# Varying a nanobody against a chitin-binding type-4 domain-containing protein

The target is a chitin-binding type-4 domain-containing protein from Pancrustacea: MSYTQCLIVLLSINIRNWQVEAHGRLLEPPMRASIWRFPEFDHLNPPVEYDDDAFWCGNMVTQHNQNGGKCGVCGDNWADKAPRSHEDGGTYGKGIIVRNYTAGQVIPIKVELTGAHDGYFEYRICPRNSRSDPETEECFKKNILHHADGSGTKQPASRRKGLYVTKLKLPFTIKCTRCVLQWHYLTGNNWGNCGNGTNAVGCGPQETFRGCADIGIY

The starting binder is a 120-residue nanobody: EVQLVESGGGLVQPGGSLRLSCAASGFTFSDYADHWVRQAPGKGLEWIGRIYSDGSIRYAPSLKSLVTISRDNSKNTLYLQMNSLRAEDTATYYCVRLEFLEGIPFHDHWGQGTTVTVSS

In silico complex, binder last:
Amino acid sequence: MSYTQCLIVLLSINIRNWQVEAHGRLLEPPMRASIWRFPEFDHLNPPVEYDDDAFWCGNMVTQHNQNGGKCGVCGDNWADKAPRSHEDGGTYGKGIIVRNYTAGQVIPIKVELTGAHDGYFEYRICPRNSRSDPETEECFKKNILHHADGSGTKQPASRRKGLYVTKLKLPFTIKCTRCVLQWHYLTGNNWGNCGNGTNAVGCGPQETFRGCADIGIY
Amino acid sequence: EVQLVESGGGLVQPGGSLRLSCAASGFTFSDYADHWVRQAPGKGLEWIGRIYSDGSIRYAPSLKSLVTISRDNSKNTLYLQMNSLRAEDTATYYCVRLEFLEGIPFHDHWGQGTTVTVSS
């Protein structure tokens, strides 16, 4: 078998981002690790992150076996020292506000899946007005955003790679000068214990991906 | 179908100059940005600069005085001119085209790279 020929072809096409696990990135609004892709931020010289689609809490073993299911709020390994790389104050958390919205606005959301494993996306917002305000799991979980079409809080994913789009309705009650929008992807293709004496695909621990974008809401 | 091919790498002495080329073919989109990126052995990627389809150019601040990016639209070819080369400029140099779909950078197209070795 010629593994070298397969590796050479992958290196000449897109080897740097090629992995067998689920992968994705939040592109609208641009998440912290992906702002380097956008010309409007070039003057800030944001760090290049070639694996900006790979923020999966370390991996399934790390998240579920070592960290008790916990994940950094922006997709880092939970056990990493705070501020973690993709959190405010980390390597990619430079405090750059990428979009400004009005409270109550319907906003576009675009996510690219480069590896798609079913499941769903949720979007959460942590209202903050300074960089010293907390960026915590509790803050995000209190503010799960709804789709503007009335379909609820979950956006289904499939096994299709590519661009996923939706529109979210921002609550009239949330205004913040340094809000953080979290994209949260829970996959649905792993076999596991359903907790009722059965096992099935989509039960038990699943892969988690997260990305964080800095936005203003006025 | 789409292809980016870098060329012009090789061995060069410190203080020398080198011009790299990147030939583009098979692309049909009119909204894009072309980047030069390098990776030194054992190191991460380093962005050098970019040229947009409208011709505007931006450089990494640390390299601005050392490099020049240009494009010849009649040949569909991107260039990187490098001057005053040092050992730390030893790297594989890639051209990367980011296509834009409705203003969103979507799809990275990478060349296979060309290697520059700077040694005395």

The site centers on target residues Trp36, Arg37 and Asp42, in helices, and Phe38 and Pro39, in the loop between them. The target's Asn45, Val48 and Tyr50 add more loop surface, while Leu27, Lys110 and Glu112 lie on strands. Numbering runs sequentially along each chain, with no antibody scheme.

Every structure and binding outcome here is computed, and nothing is measured. Each variant is built on the best design so far, called the reference, and compared with it.

## Arg50Tyr/Asp108Leu

If you make Arg50Tyr/Asp108Leu in the starting binder, predicted binding drops sharply. In the reference, Arg50 in CDR2 forms a salt bridge with target Asp42, and Asp108 in CDR3 forms another with target Arg37. The variant cannot be placed reliably on the target. Losing both charge pairs is a plausible cause, though their effects can't be separated here.

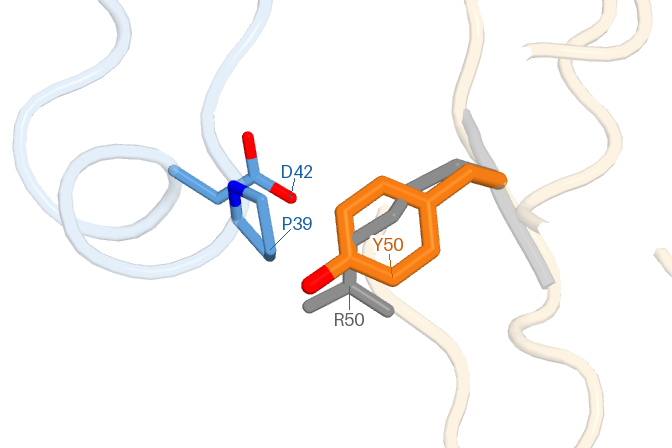
Arg50Tyr laid onto the reference pose near target Pro39 and Asp42, with the old side chain gray, the new one orange and target residues blue. Each close-up shows one of several predicted models, with close polar atoms joined by dashes; some don't hold up in repeat predictions, and the text doesn't count them.

## Arg58Phe/Phe106Leu

The Arg58Phe/Phe106Leu form is predicted to perform far better, and it becomes the reference. In CDR2, Arg58 lies against target Asp42 and His43, whereas Phe58 touches only Asp42. In CDR3, the smaller Leu106 keeps target Glu112 but gives up Gly162 and Leu163.

Elsewhere, binder Tyr52 settles against target Asp42, and binder Leu98 against target Trp36. The loops may sit more snugly, but neither mutation can take the credit alone.

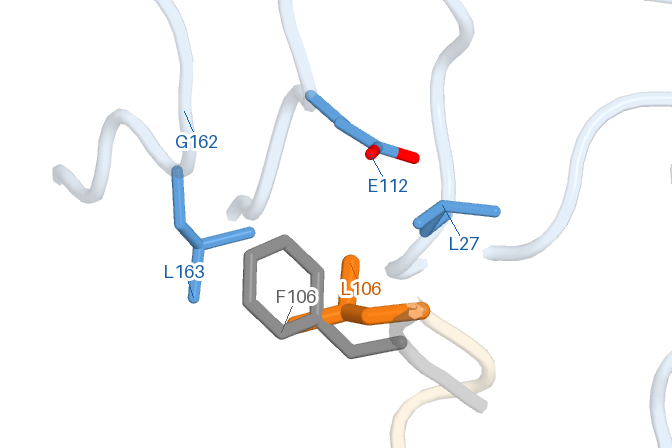
Phe106Leu with target Leu27, Glu112, Gly162 and Leu163.

## Tyr52Lys

With Tyr52Lys, the modelled interaction is badly undermined. Tyr52 in CDR2 rests on target Pro39 and Asp42 and hydrogen-bonds to the latter. Lysine retains only Pro39, the pose shifts, and binder His35 leaves target Trp36. A flexible positive charge seems a poor substitute for the ring and its hydroxyl, even near an aspartate.

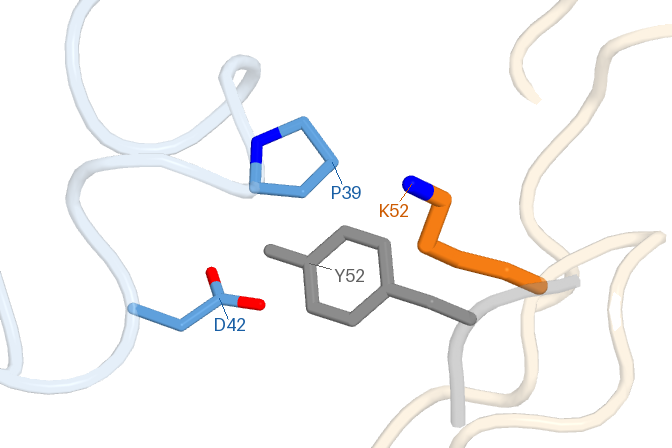
Tyr52Lys beside target Pro39 and Asp42.

## Phe100Tyr

The Phe100Tyr variant is expected to bind better and is carried forward. Both rings at this CDR3 position lie against target Pro39, but tyrosine also hydrogen-bonds to the backbone of target Arg37. The gain likely comes from adding a polar contact while preserving the packing.

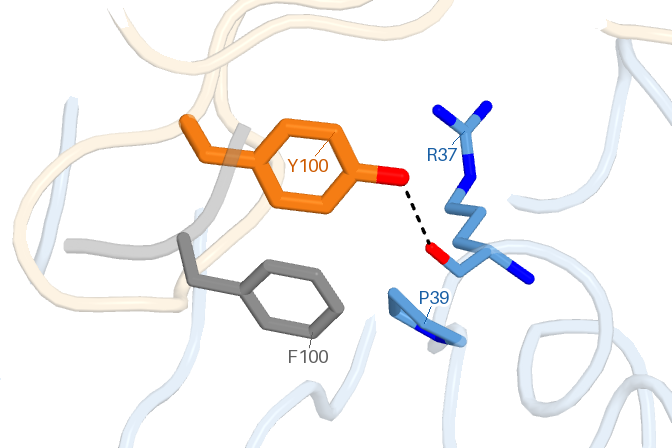
Phe100Tyr with target Arg37 and Pro39.

## Tyr100Leu

Tyr100Leu is one to drop, with far weaker predicted binding. Leucine holds neither the hydrogen bond to target Arg37 nor the contact with Pro39. The binder moves, and its framework Leu45 loses target Tyr50. A shorter, branched side chain apparently cannot cover the proline as a flat ring does.

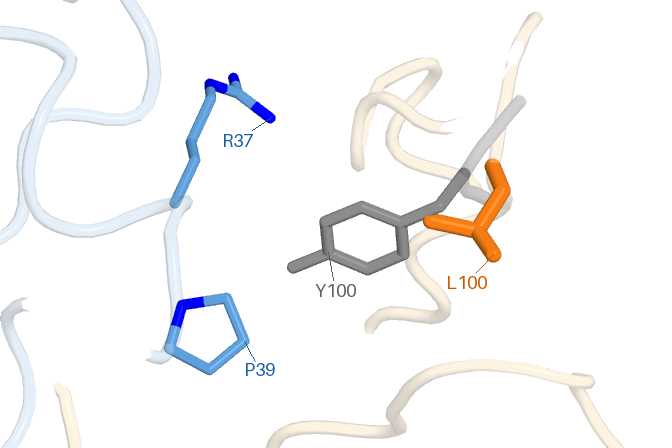
Tyr100Leu with target Arg37 and Pro39.

## His35Tyr

Make His35Tyr, and computed binding falls steeply. His35 in CDR1 touches target Trp36 and hydrogen-bonds to target Tyr50. Tyrosine keeps the Trp36 contact but loses the bond, perhaps because its polar group reaches too far. A new contact between binder Leu98 and target Arg37 does not compensate.

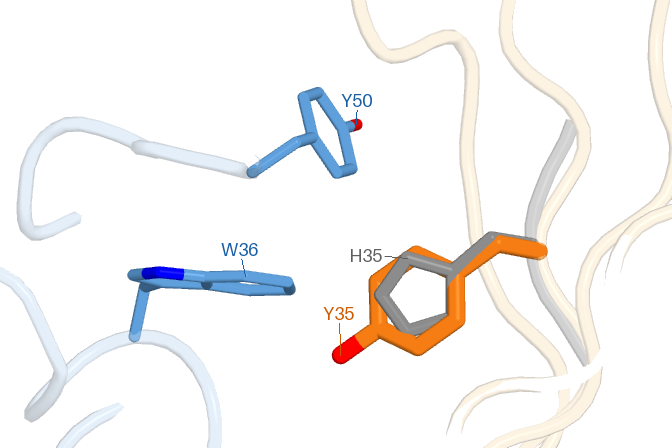
His35Tyr near target Trp36 and Tyr50.

## Tyr52Phe

Against the target, the Tyr52Phe form performs far worse than the reference in the prediction. Phenylalanine still meets target Pro39 but loses all contact with Asp42. Binder His35 also loses its bond to target Tyr50, while binder Leu98 picks up target Arg37. Since only a hydroxyl is removed, its bond to Asp42 looks important.

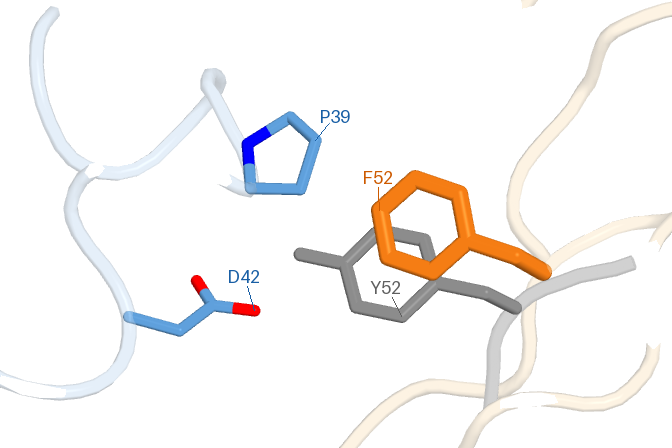
Tyr52Phe beside target Pro39 and Asp42.

## Ile104Thr

Ile104Thr leaves the predicted strength of the interaction about the same, so the reference stays. Ile104 in CDR3 nestles against target Leu27 and Lys110, while threonine instead hydrogen-bonds to Lys110. The polar contact may roughly repay the lost packing.

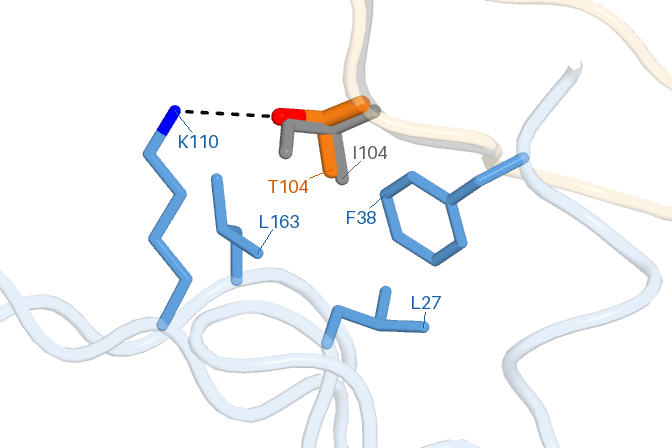
Ile104Thr among target Leu27, Phe38, Lys110 and Leu163.

## Pro105Tyr

The Pro105Tyr variant is predicted to bind better and becomes the reference. Pro105 in CDR3 sits against target Arg37 and Phe38. Tyr105 lies on Pro39 and hydrogen-bonds through its backbone to Arg37, including a backbone-to-backbone bond. Replacing proline frees a backbone NH, which may allow this pairing.

The pose shifts too. Binder Ile104 trades target Lys110 for Phe38, and binder Leu106 gains target Leu27. Binder Tyr52 leaves target Pro39, and Tyr100 gives up its bond to the target's Arg37 backbone.

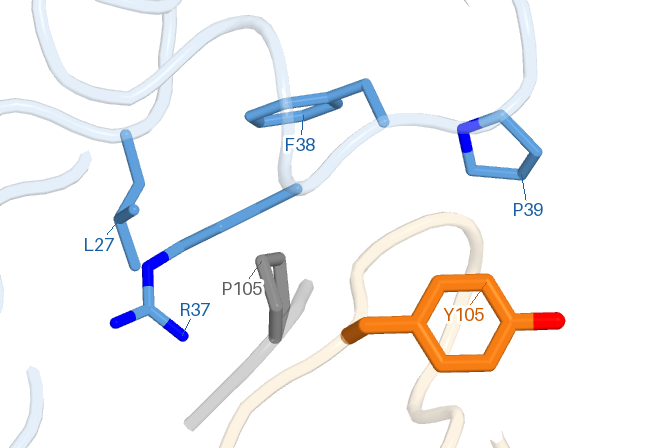
Pro105Tyr with target Leu27, Arg37, Phe38 and Pro39.

## Tyr105Arg

Tyr105Arg is a discard, expected to bind far worse. Where tyrosine engages target Arg37 and Pro39, the arginine variant has no dependable pose. Repulsion from Arg37 and loss of the ring are possible causes, but there are no contacts to check them against.

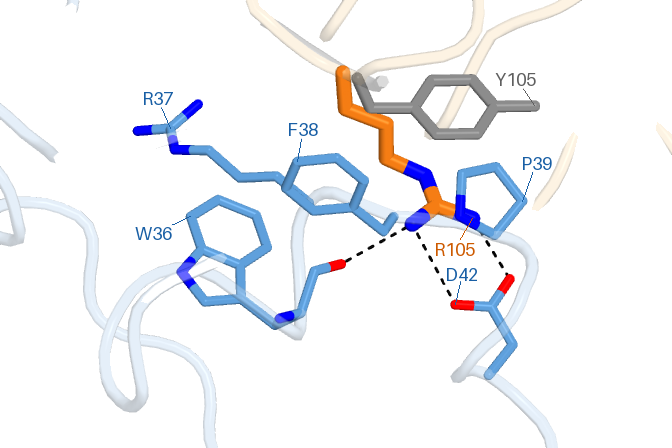
Tyr105Arg with target Trp36, Arg37, Phe38, Pro39 and Asp42.

## Arg50Asn

If you make Arg50Asn, modelled binding goes down a long way. The salt bridge to target Asp42 disappears, the short, neutral asparagine finds no lasting partner, and the pose changes. This single mutation suggests that arginine's charge and reach matter in their own right.

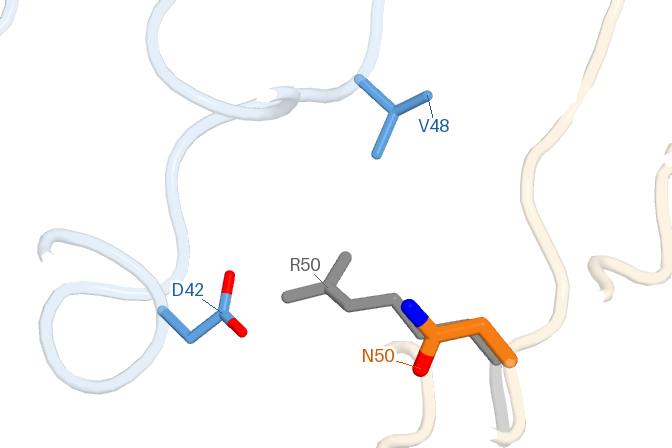
Arg50Asn near target Asp42 and Val48.

## Tyr59Leu/Asp108Gly

The Tyr59Leu/Asp108Gly form is computed to perform worse than the reference. Position 59 in CDR2 has no consistent target contact with either side chain. Gly108 loses the salt bridge to target Arg37, although binder Glu102 gains one with target Lys110. The lost bridge is the obvious suspect, but an indirect effect of Tyr59Leu remains possible.

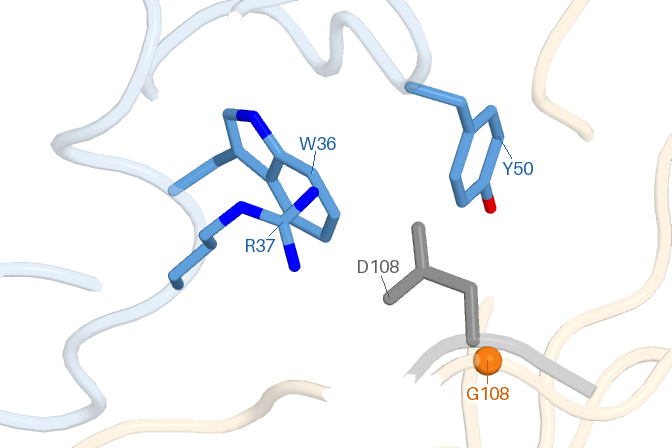
Asp108Gly with target Trp36, Arg37 and Tyr50.

## Tyr52Phe/Tyr100Trp

With Tyr52Phe/Tyr100Trp, the predicted interaction is greatly weakened. Phe52 touches target Asp42 but lacks tyrosine's hydrogen bond to it, while Trp100 rests on target Pro39 as Tyr100 does. The result echoes Tyr52Phe alone, so it says little about tryptophan at 100.

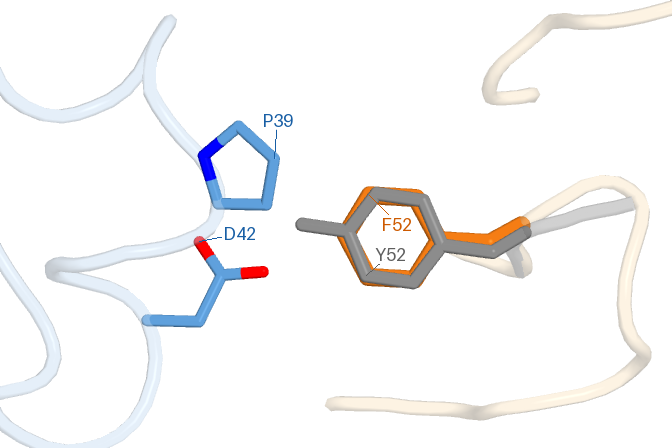
Tyr52Phe in the double variant, beside target Pro39 and Asp42.

## Ile104Phe

The Ile104Phe variant is expected to bind about as well as the reference, and it is not kept. Phenylalanine retains target Leu27 and Phe38 and adds Arg37, while binder Leu106 gains target Arg25 and Glu112. Touching more residues brings no clear advantage here.

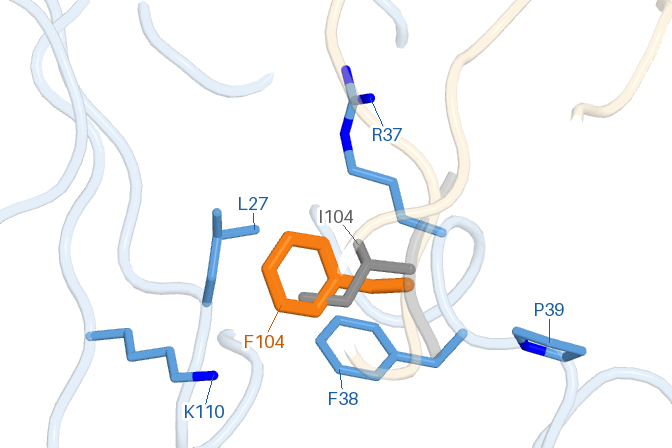
Ile104Phe among target Leu27, Arg37, Phe38, Pro39 and Lys110.

## Ile104Gln

Ile104Gln is one to set aside, with weaker predicted binding. Glutamine also keeps target Leu27 and Phe38 and adds Arg37, and binder Glu102 forms a salt bridge with target Lys110. These contacts alone don't explain the loss. One possibility is the cost of burying an amide without a hydrogen-bond partner, whereas threonine finds one in the earlier pose.

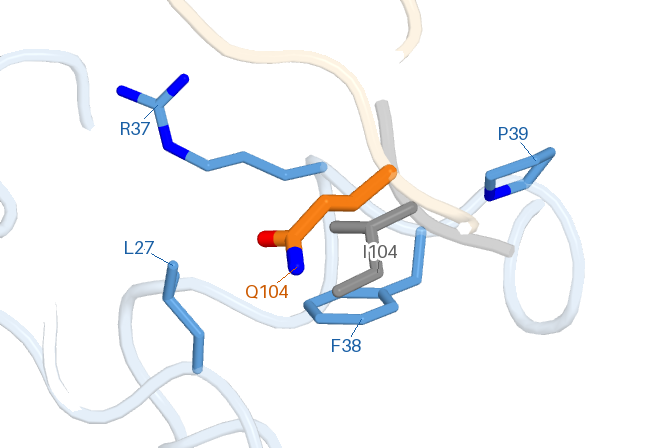
Ile104Gln among target Leu27, Arg37, Phe38 and Pro39.

## Tyr105Ser

Make Tyr105Ser, and predicted binding falls sharply. Serine preserves the backbone bonds to target Arg37 but leans on that residue in place of Pro39, which binder Tyr52 now touches again. The backbone bonds seem insufficient without a ring at 105 covering the proline.

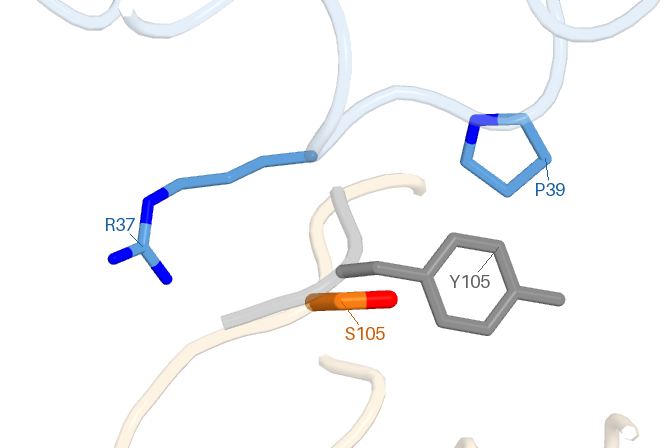
Tyr105Ser with target Arg37 and Pro39.

## The final design

The best design carries Arg58Phe/Phe100Tyr/Pro105Tyr/Phe106Leu. It is predicted to bind far better than the start, with a confidently modelled interface.

Its sequence is: EVQLVESGGGLVQPGGSLRLSCAASGFTFSDYADHWVRQAPGKGLEWIGRIYSDGSIFYAPSLKSLVTISRDNSKNTLYLQMNSLRAEDTATYYCVRLEYLEGIYLHDHWGQGTTVTVSS

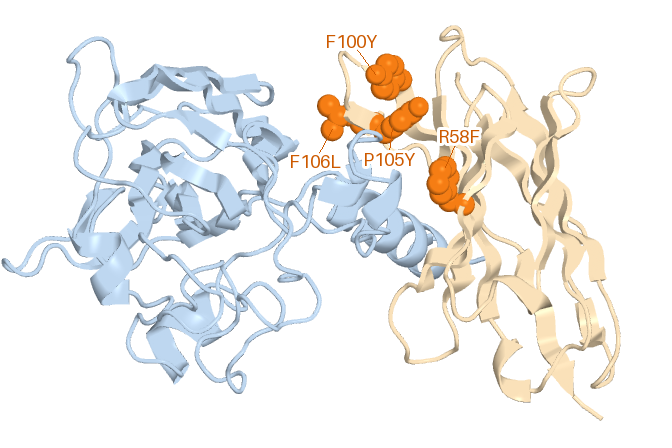
The final complex, with the target pale blue, the binder pale orange and side chains that differ from the start as orange spheres.

## What this target wants

The predictions favor meeting target Asp42 with both a salt bridge from binder Arg50 and a hydrogen bond from Tyr52. Over target Pro39 they favor aromatic rings at binder positions 100 and 105, with tyrosine the best tried at each. Target Arg37 pairs with the binder's backbone at 105 and with Asp108, whose charge looks worth keeping, though it is never changed alone. Binder His35 suits target Trp36 and Tyr50.

Binder Phe58 and Leu106 are supported only as a pair. Position 104 is more forgiving, accepting isoleucine, phenylalanine or, in the earlier pose, threonine.

The predictions argue against removing the charge at binder position 50 or the hydroxyl at 52. They also disfavor tyrosine at 35, leucine at 100, glutamine at 104, and serine or arginine at 105.